The starting design was an 88-residue minibinder modelled against RlpA, a probable endolytic peptidoglycan transglycosylase from bacteria. All structures and binding outcomes were computed, not measured, and may be mistaken.

Target sequence: MRRLSGTALSAFVLLATGCLAPRPVYRAGPSVTRLLGGFEQRGVASFYGTGFQGRLTASGEVFDMNDMTCAHRTLPFGTILRVENLGNGREATVRVNDRGPFVGGRIIDLSRGAAERLGMLESGTAEVLLRVVGVEDDS

Starting binder sequence: ESEEEKLIKKFLNKKLPKMTPQQKEWTKEFMLILVQIGADKVPDDELIEEIMKFFKDTFGLSEKKQEKYAKKVVKFLRKLFKYLKKNQ

Predicted complex (target, then binder):
Amino acid sequence: MRRLSGTALSAFVLLATGCLAPRPVYRAGPSVTRLLGGFEQRGVASFYGTGFQGRLTASGEVFDMNDMTCAHRTLPFGTILRVENLGNGREATVRVNDRGPFVGGRIIDLSRGAAERLGMLESGTAEVLLRVVGVEDDS
Amino acid sequence: ESEEEKLIKKFLNKKLPKMTPQQKEWTKEFMLILVQIGADKVPDDELIEEIMKFFKDTFGLSEKKQEKYAKKVVKFLRKLFKYLKKNQ
Repeated sequence: MRRLSGTALSAFVLLATGCLAPRPVYRAGPSVTRLLGGFEQRGVASFYGTGFQGRLTASGEVFDMNDMTCAHRTLPFGTILRVENLGNGREATVRVNDRGPFVGGRIIDLSRGAAERLGMLESGTAEVLLRVVGVEDDS
Repeated sequence: ESEEEKLIKKFLNKKLPKMTPQQKEWTKEFMLILVQIGADKVPDDELIEEIMKFFKDTFGLSEKKQEKYAKKVVKFLRKLFKYLKKNQ
């Protein structure tokens, strides 16, 4: 168990096994993209804590809590969602750039900026309706 | 839990038993998206390619497994689409 400087050694091993051939992130092809506009989902939203600021999202972007972004388990990265807070009728538009949430029965984690627009900072959660309104191209 | 979701879970457990529980859960959610957006309108070869892309990008499956599993998924989705049409 003599990996005392394991952070440096682990980063080197991770670079050799993971970073040299990073896994492509799922983005929808043309057939799915043209159909995504029919998607709706209702469920509970929450939002990221401030400790996530500056970390990489699953899509490889730097998370900025002031951007209008979200995490979703399976929607393609670049999916543009209209989010309606069903409790107060407020809406926000967000882009999927992260994966999750993985626990707690929630369907989406919002950036703090999006949560503020939706009026849910104090409650911490809201029941929302998600609708796809577009998909951004990666190019 | 919808009827589609129950049928998809049965399919995954019976026909793709070697997938991990997490892989089955995410594949189920992806398959539910495909049903909801009307992927019955997508030709088989394009739908196979899309599902192969999902498996590659999400799970890093080998190309042989991507194709094998995607073909099974498309075959099941066609049966599911026919079932759903009959029961409207």

The binder engaged the target mainly through its second and third helices. On helix 2, Trp26 lay against target Phe102, Glu29 and Ile33 met target Thr74, and Gln36 hydrogen-bonded to the backbone of target Glu40. Binder Ile37 covered a hydrophobic patch formed by target Val32, Leu35, Leu36 and Phe39. Val42, in the binder's connecting loop, touched target Ser31, while Phe30 of helix 2 and Glu50, Phe54 and Asp57 of helix 3 gathered around target Tyr26.

## Variant 1

As a variant of the starting design, Q22S was predicted to bind about equally well. Gln22, on helix 2, had no persistent target contact, and the shorter serine only grazed target Ala21 and Pro22. The substitution was not retained.

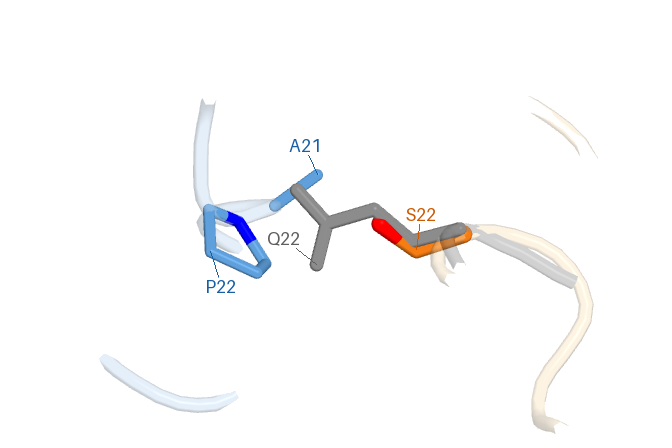
Q22S near target Ala21 and Pro22, with the old binder overlaid on the new pose (old side chain gray, new one orange, target residues blue). The close-ups each come from a single predicted structure, whose polar contacts are dashed; the text follows the consensus of the predictions, so the two can differ.

## Variant 2

F55Y was compared with the starting design, and its predicted binding was better. Neither ring at this helix 3 position made steady contact with the target. Binder Glu50 gained packing against target Tyr26, so the added hydroxyl may have acted indirectly. This variant became the working design.

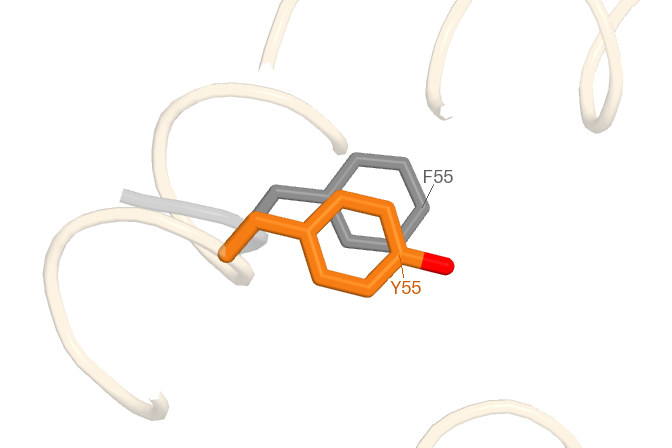
F55Y, with no target residue close enough to be drawn.

## Variant 3

The expected effect of Q23E/I33V on affinity was beneficial. On helix 2, position 23 had no steady target contact before or after. The smaller Val33 kept isoleucine's contact with target Phe39 but gave up target Thr74 and Leu75. These contacts did not explain the gain, and both substitutions were carried forward without separate credit.

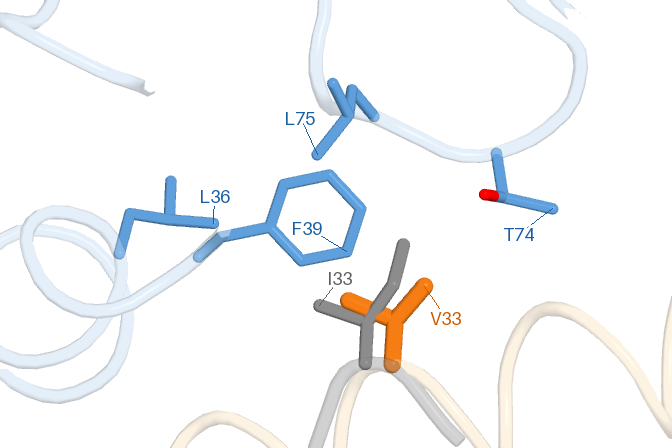
I33V with target Leu36, Phe39, Thr74 and Leu75.

## Variant 4

I37V/K53W yielded a binder predicted to grip the target far less firmly than the working design. Ile37 had packed against target Leu35, Leu36 and Phe39, while Lys53 on helix 3 had touched target Tyr26 and hydrogen-bonded to the backbone of target Arg27. The variant could not be placed reliably, so reduced hydrophobic coverage and a lost hydrogen bond were only possible explanations.

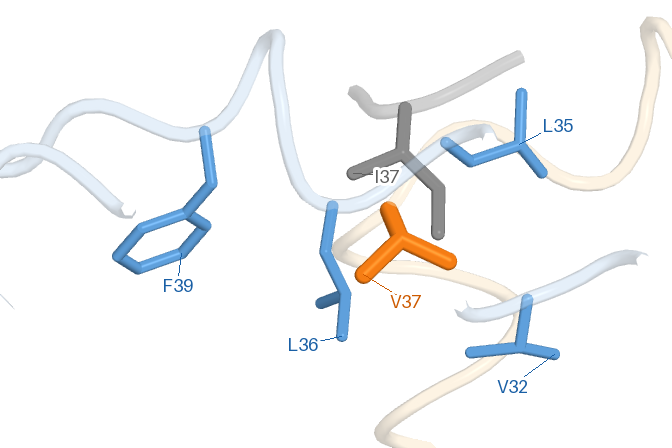
I37V with target Val32, Leu35, Leu36 and Phe39.

## Variant 5

The model suggested that K18E/Q22S left affinity much lower than before. Binder Lys18, in a loop, had no steady target contact, and Gln22 had only brushed target Phe102. No dependable pose emerged. The earlier neutrality of Q22S cast suspicion on the charge reversal at position 18, although the background had since changed.

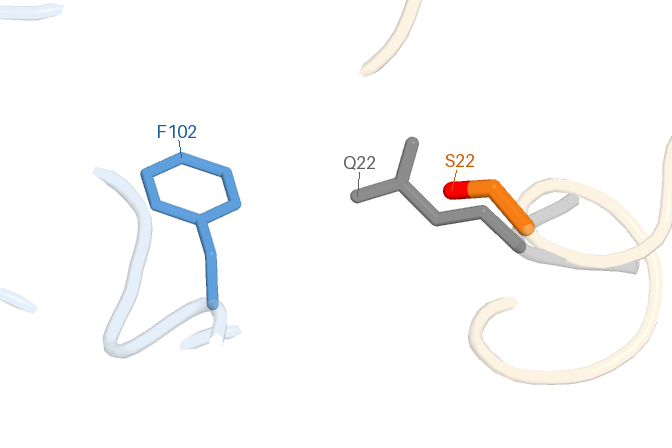
Q22S near target Phe102, with the variant overlaid on the earlier design's pose.

## Variant 6

Relative to the working design, F30L/E50F made the modelled interaction much stronger. Glu50 had hydrogen-bonded to target Tyr26 and the backbone of target Gly29, whereas Phe50 packed against target Val32 and Pro76, nonpolar surfaces that plausibly suited a ring better than a carboxylate. Leu30 kept phenylalanine's contact with target Thr74 but not Tyr26.

Elsewhere, binder Val42 reached target Val32 and binder Thr58 hydrogen-bonded to target Arg99, while binder Lys53 and Asp57 lost contacts with target Arg27 and Tyr26, respectively. Both substitutions entered the working design.

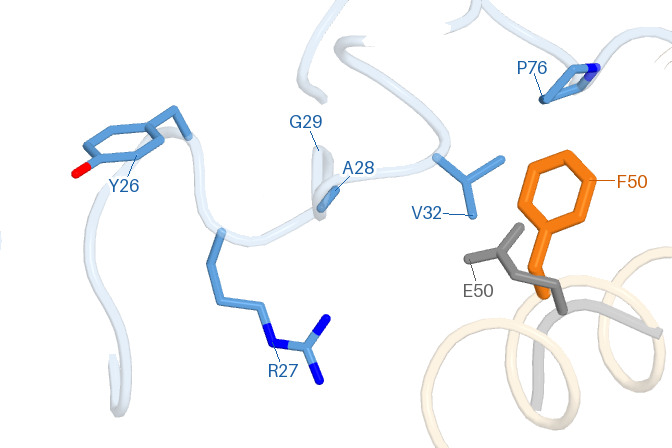
E50F with target Tyr26, Arg27, Ala28, Gly29, Val32 and Pro76.

## Variant 7

Q36V/F54Y was predicted to be about as effective a binder as the working design. Val36 still touched target Phe39 but could not form glutamine's hydrogen bond to target Glu40. Tyr54 preserved the ring contact with target Thr74 and added a hydrogen bond to the backbone of target Arg73. Loss and gain may have cancelled, and neither substitution was kept.

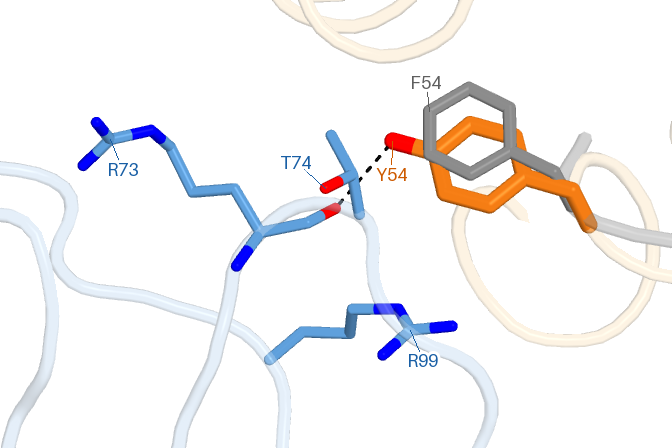
F54Y with target Arg73, Thr74 and Arg99.

## Variant 8

Set against the working design, L30T/I37M was judged far worse in computed binding. The small, polar Thr30 scarcely reached target Thr74, where leucine had packed. Met37 met the same hydrophobic residues as isoleucine, but binder Gln36 and Phe54 lost their packing on target Phe39 and Thr74, respectively. Either substitution could have loosened the fit.

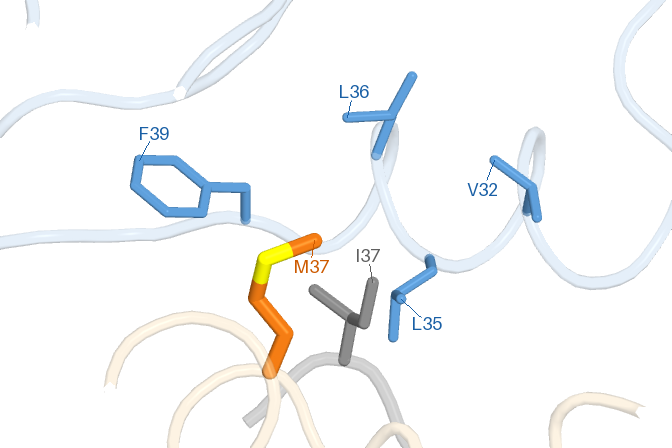
I37M with target Val32, Leu35, Leu36 and Phe39.

## Variant 9

The predicted effect of E29L/F50L on affinity was strongly detrimental. Leu29 still lay against target Arg73 but lacked the charge for glutamate's salt bridge. Leu50 kept target Val32 and exchanged target Pro76 for Tyr26, and the binder shifted position. Removal of the ion pair, the ring or both was probably responsible.

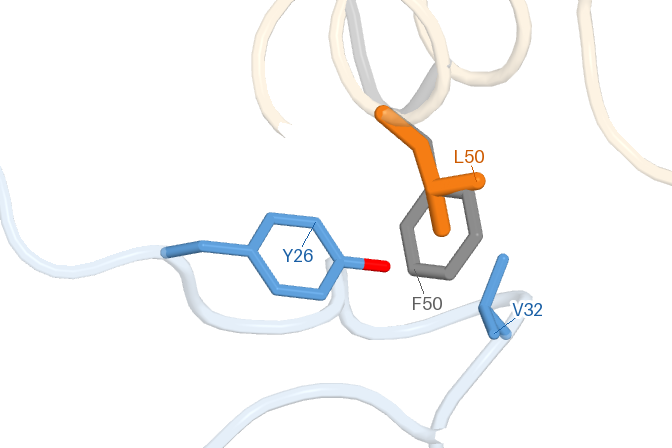
F50L with target Tyr26 and Val32, the old binder overlaid on the new pose.

## Variant 10

L30F yielded a binder expected to hold the target about as firmly as the working design. Both side chains packed against target Thr74, and leucine was retained. Because this reversion had little effect, the gain in variant 6 appeared to come mainly from E50F.

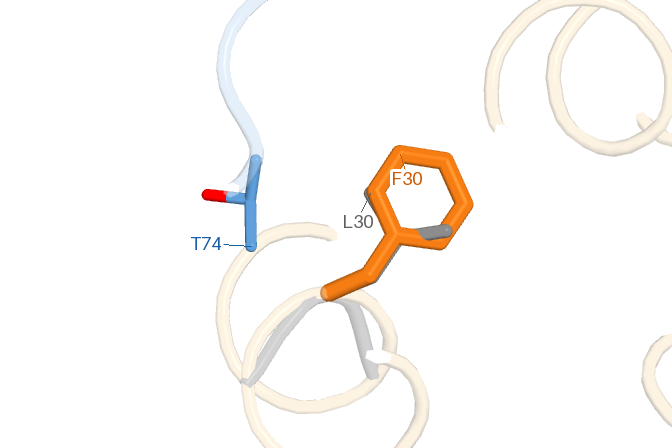
L30F with target Thr74.

## Variant 11

Modelling indicated that Q36M/D57Y left affinity far lower. Met36 touched target Phe39 and Glu40 but lost the backbone hydrogen bond. Asp57 had contacted target Phe77, and the larger tyrosine also reached target Val25 and Tyr26. The extra packing brought no net benefit, and the contacts did not account for the size of the loss.

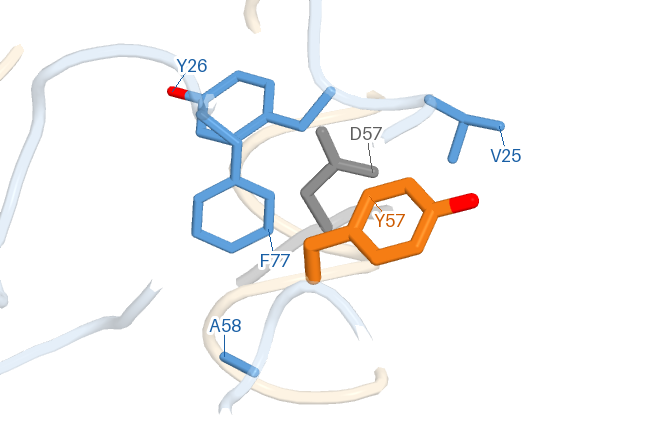
D57Y with target Val25, Tyr26, Ala58 and Phe77.

## Variant 12

Relative to the working design, W26S/V42G made the predicted interaction much weaker. Trp26 had spanned target Arg73, Arg99 and Phe102, and Val42 had rested on target Val32. Neither small replacement held a target contact, and the pose moved. An indole offers a broad face to arginine and aromatic side chains, so its removal was probably costly, although glycine may also have loosened the binder's loop.

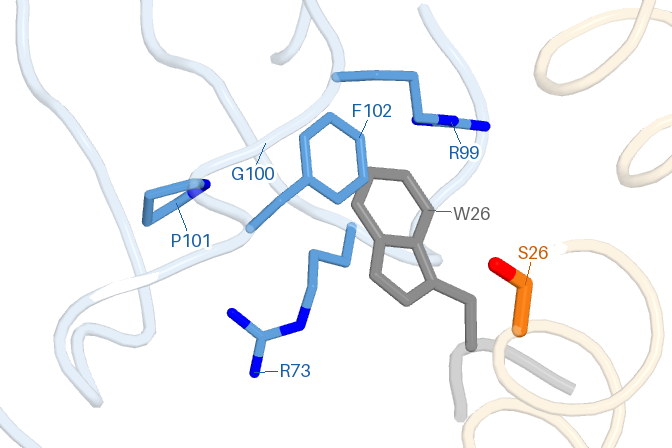
W26S with target Arg73, Arg99, Gly100, Pro101 and Phe102.

## Variant 13

As a variant of the working design, L30V/E46D was predicted to be a weaker binder. Val30 maintained contact with target Thr74. On helix 3, Glu46 had only skimmed target Pro30 and Ser31, whereas Asp46 formed a salt bridge with target Arg27. Both replacements favor helices less than their predecessors, which may have outweighed the new ion pair.

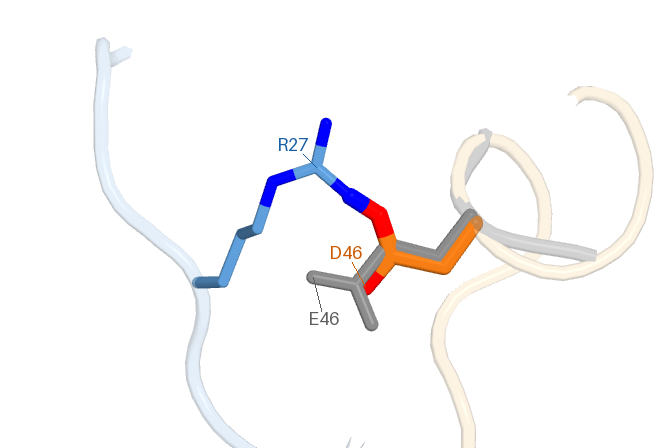
E46D with target Arg27, the old binder overlaid on the new pose.

## Variant 14

F54I was assessed against the working design, and its modelled binding was far worse. Isoleucine touched target Pro76 instead of Thr74. Binder Trp26 also left target Arg99 and Phe102, gaining contacts with target Thr74 and the Arg73 backbone. The ring at position 54 therefore seemed to support the tryptophan's placement as well as making its own contact.

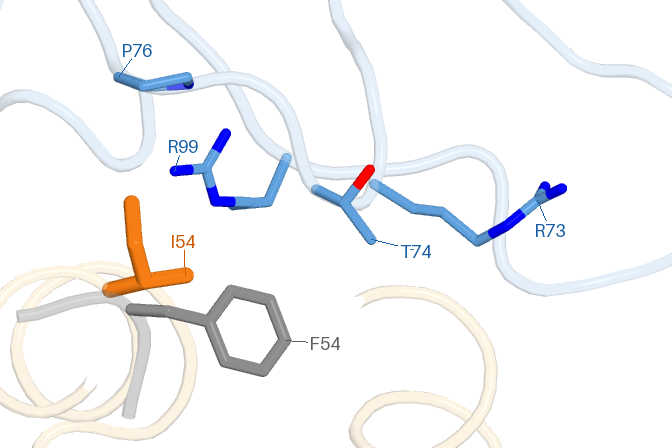
F54I with target Arg73, Thr74, Pro76 and Arg99.

## Variant 15

The computed effect of V42I/F54L on affinity was severely detrimental. Ile42 added target Ser31 and Leu35 to valine's contact with target Val32. Leu54, however, moved from target Thr74 to Pro76, binder Trp26 again lost target Arg99 and Phe102, and binder Leu30 lost target Thr74. The recurrence suggested that an aliphatic side chain could not replace the ring.

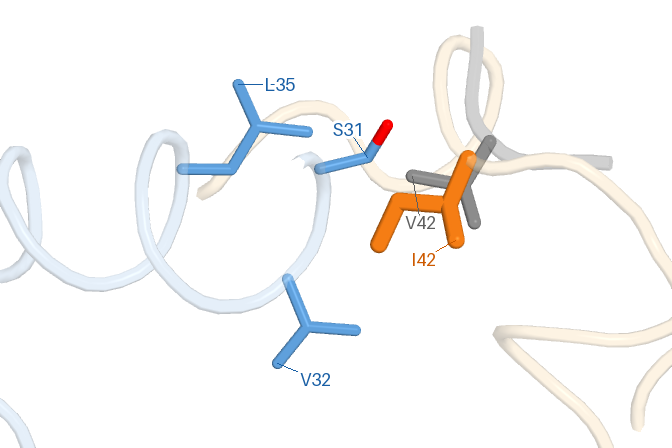
V42I with target Ser31, Val32 and Leu35.

## Variant 16

W26Y/D57I gave a binder predicted to grip much less firmly than the working design. The smaller ring of binder Tyr26 retained target Arg73 and Phe102 but not Arg99. Ile57 kept target Phe77 and added target Tyr26 and Arg99, while binder Thr58 lost its hydrogen bond and packing with that arginine. Either substitution could have disturbed this region.

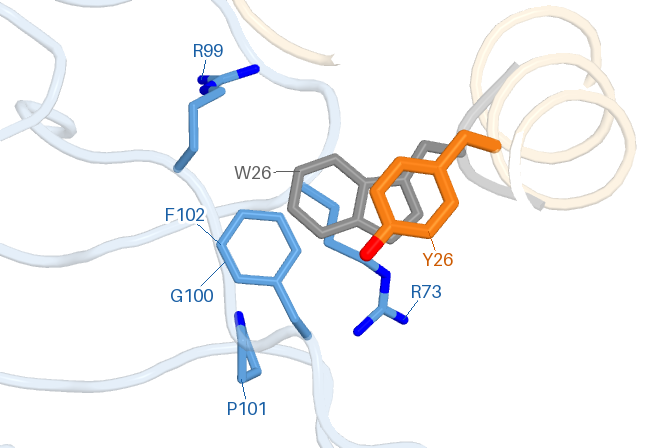
W26Y with target Arg73, Arg99, Gly100, Pro101 and Phe102.

## Variant 17

The model suggested that L47I left affinity about where it was. Both isomers at this helix 3 position made only glancing contact with target Val32, consistent with a minor role at the interface. Leucine was kept.

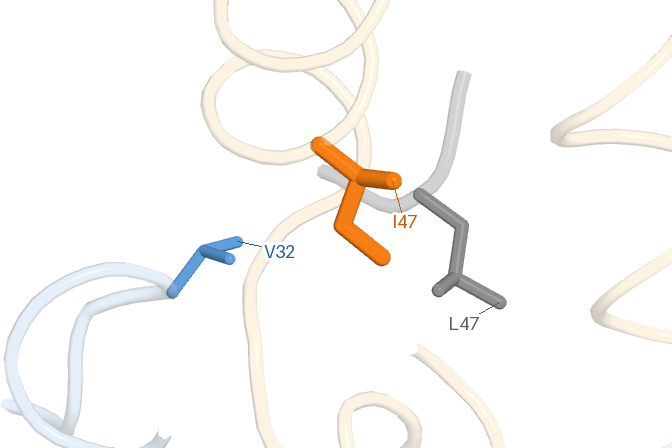
L47I with target Val32.

## Variant 18

Compared with the working design, L30H/E46Y made the predicted interaction far weaker. His30 still met target Thr74, Tyr46 lost glutamate's marginal contacts with target Pro30 and Ser31, and the binder settled differently. The more polar histidine may have suited its site poorly, but its effect was not isolated.

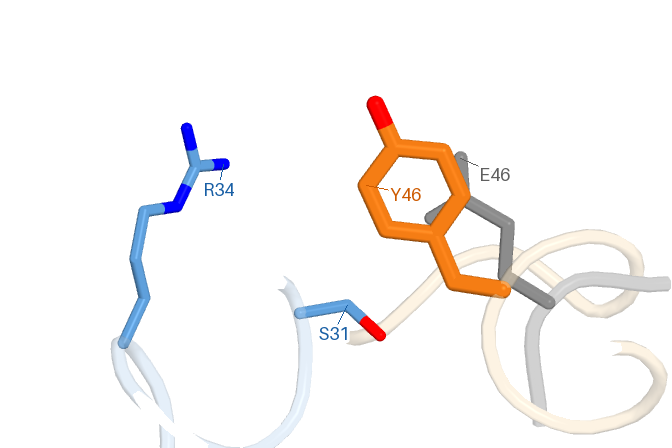
E46Y with target Ser31 and Arg34, the old binder overlaid on the new pose.

## Final design and interface preferences

The best design was variant 6, which carried Q23E/F30L/I33V/E50F/F55Y. It was predicted to bind far better than the starting design, through a confidently modelled interface.

Final binder sequence: ESEEEKLIKKFLNKKLPKMTPQEKEWTKELMLVLVQIGADKVPDDELIEFIMKFYKDTFGLSEKKQEKYAKKVVKFLRKLFKYLKKNQ

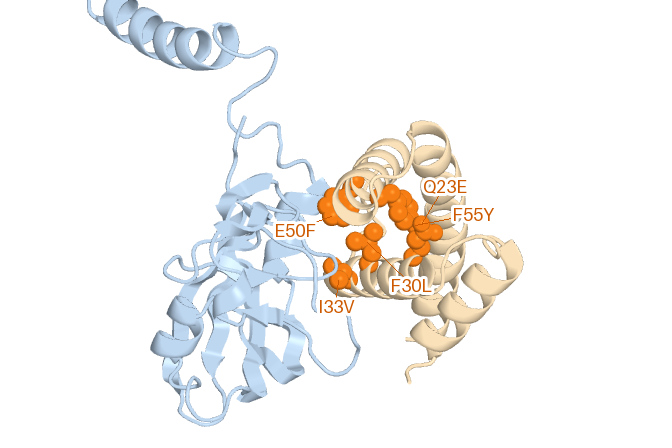
The final complex, with the target pale blue, the binder pale orange and side chains that differ from the start as orange spheres.

The predictions favored three aromatic anchors on the binder: Trp26 against target Arg73, Arg99 and Phe102; Phe50 against target Val32 and Pro76; and phenylalanine, or possibly tyrosine, at position 54 against target Thr74. Leucine or phenylalanine served at binder position 30, while binder Val33, Ile37 and Val42 covered the target's hydrophobic patch from Val32 to Phe39. Polar support came from binder Glu29, Gln36 and Thr58, paired respectively with target Arg73, the Glu40 backbone and Arg99.

The predictions most clearly disfavored aliphatic residues at binder position 54. Paired substitutions also argued, less conclusively, against shrinking Trp26 or Phe50, removing the charge of Glu29 or Asp57, replacing Ile37, and placing small or polar residues at position 30. New peripheral contacts did not rescue predicted binding when the aromatic anchors were disturbed.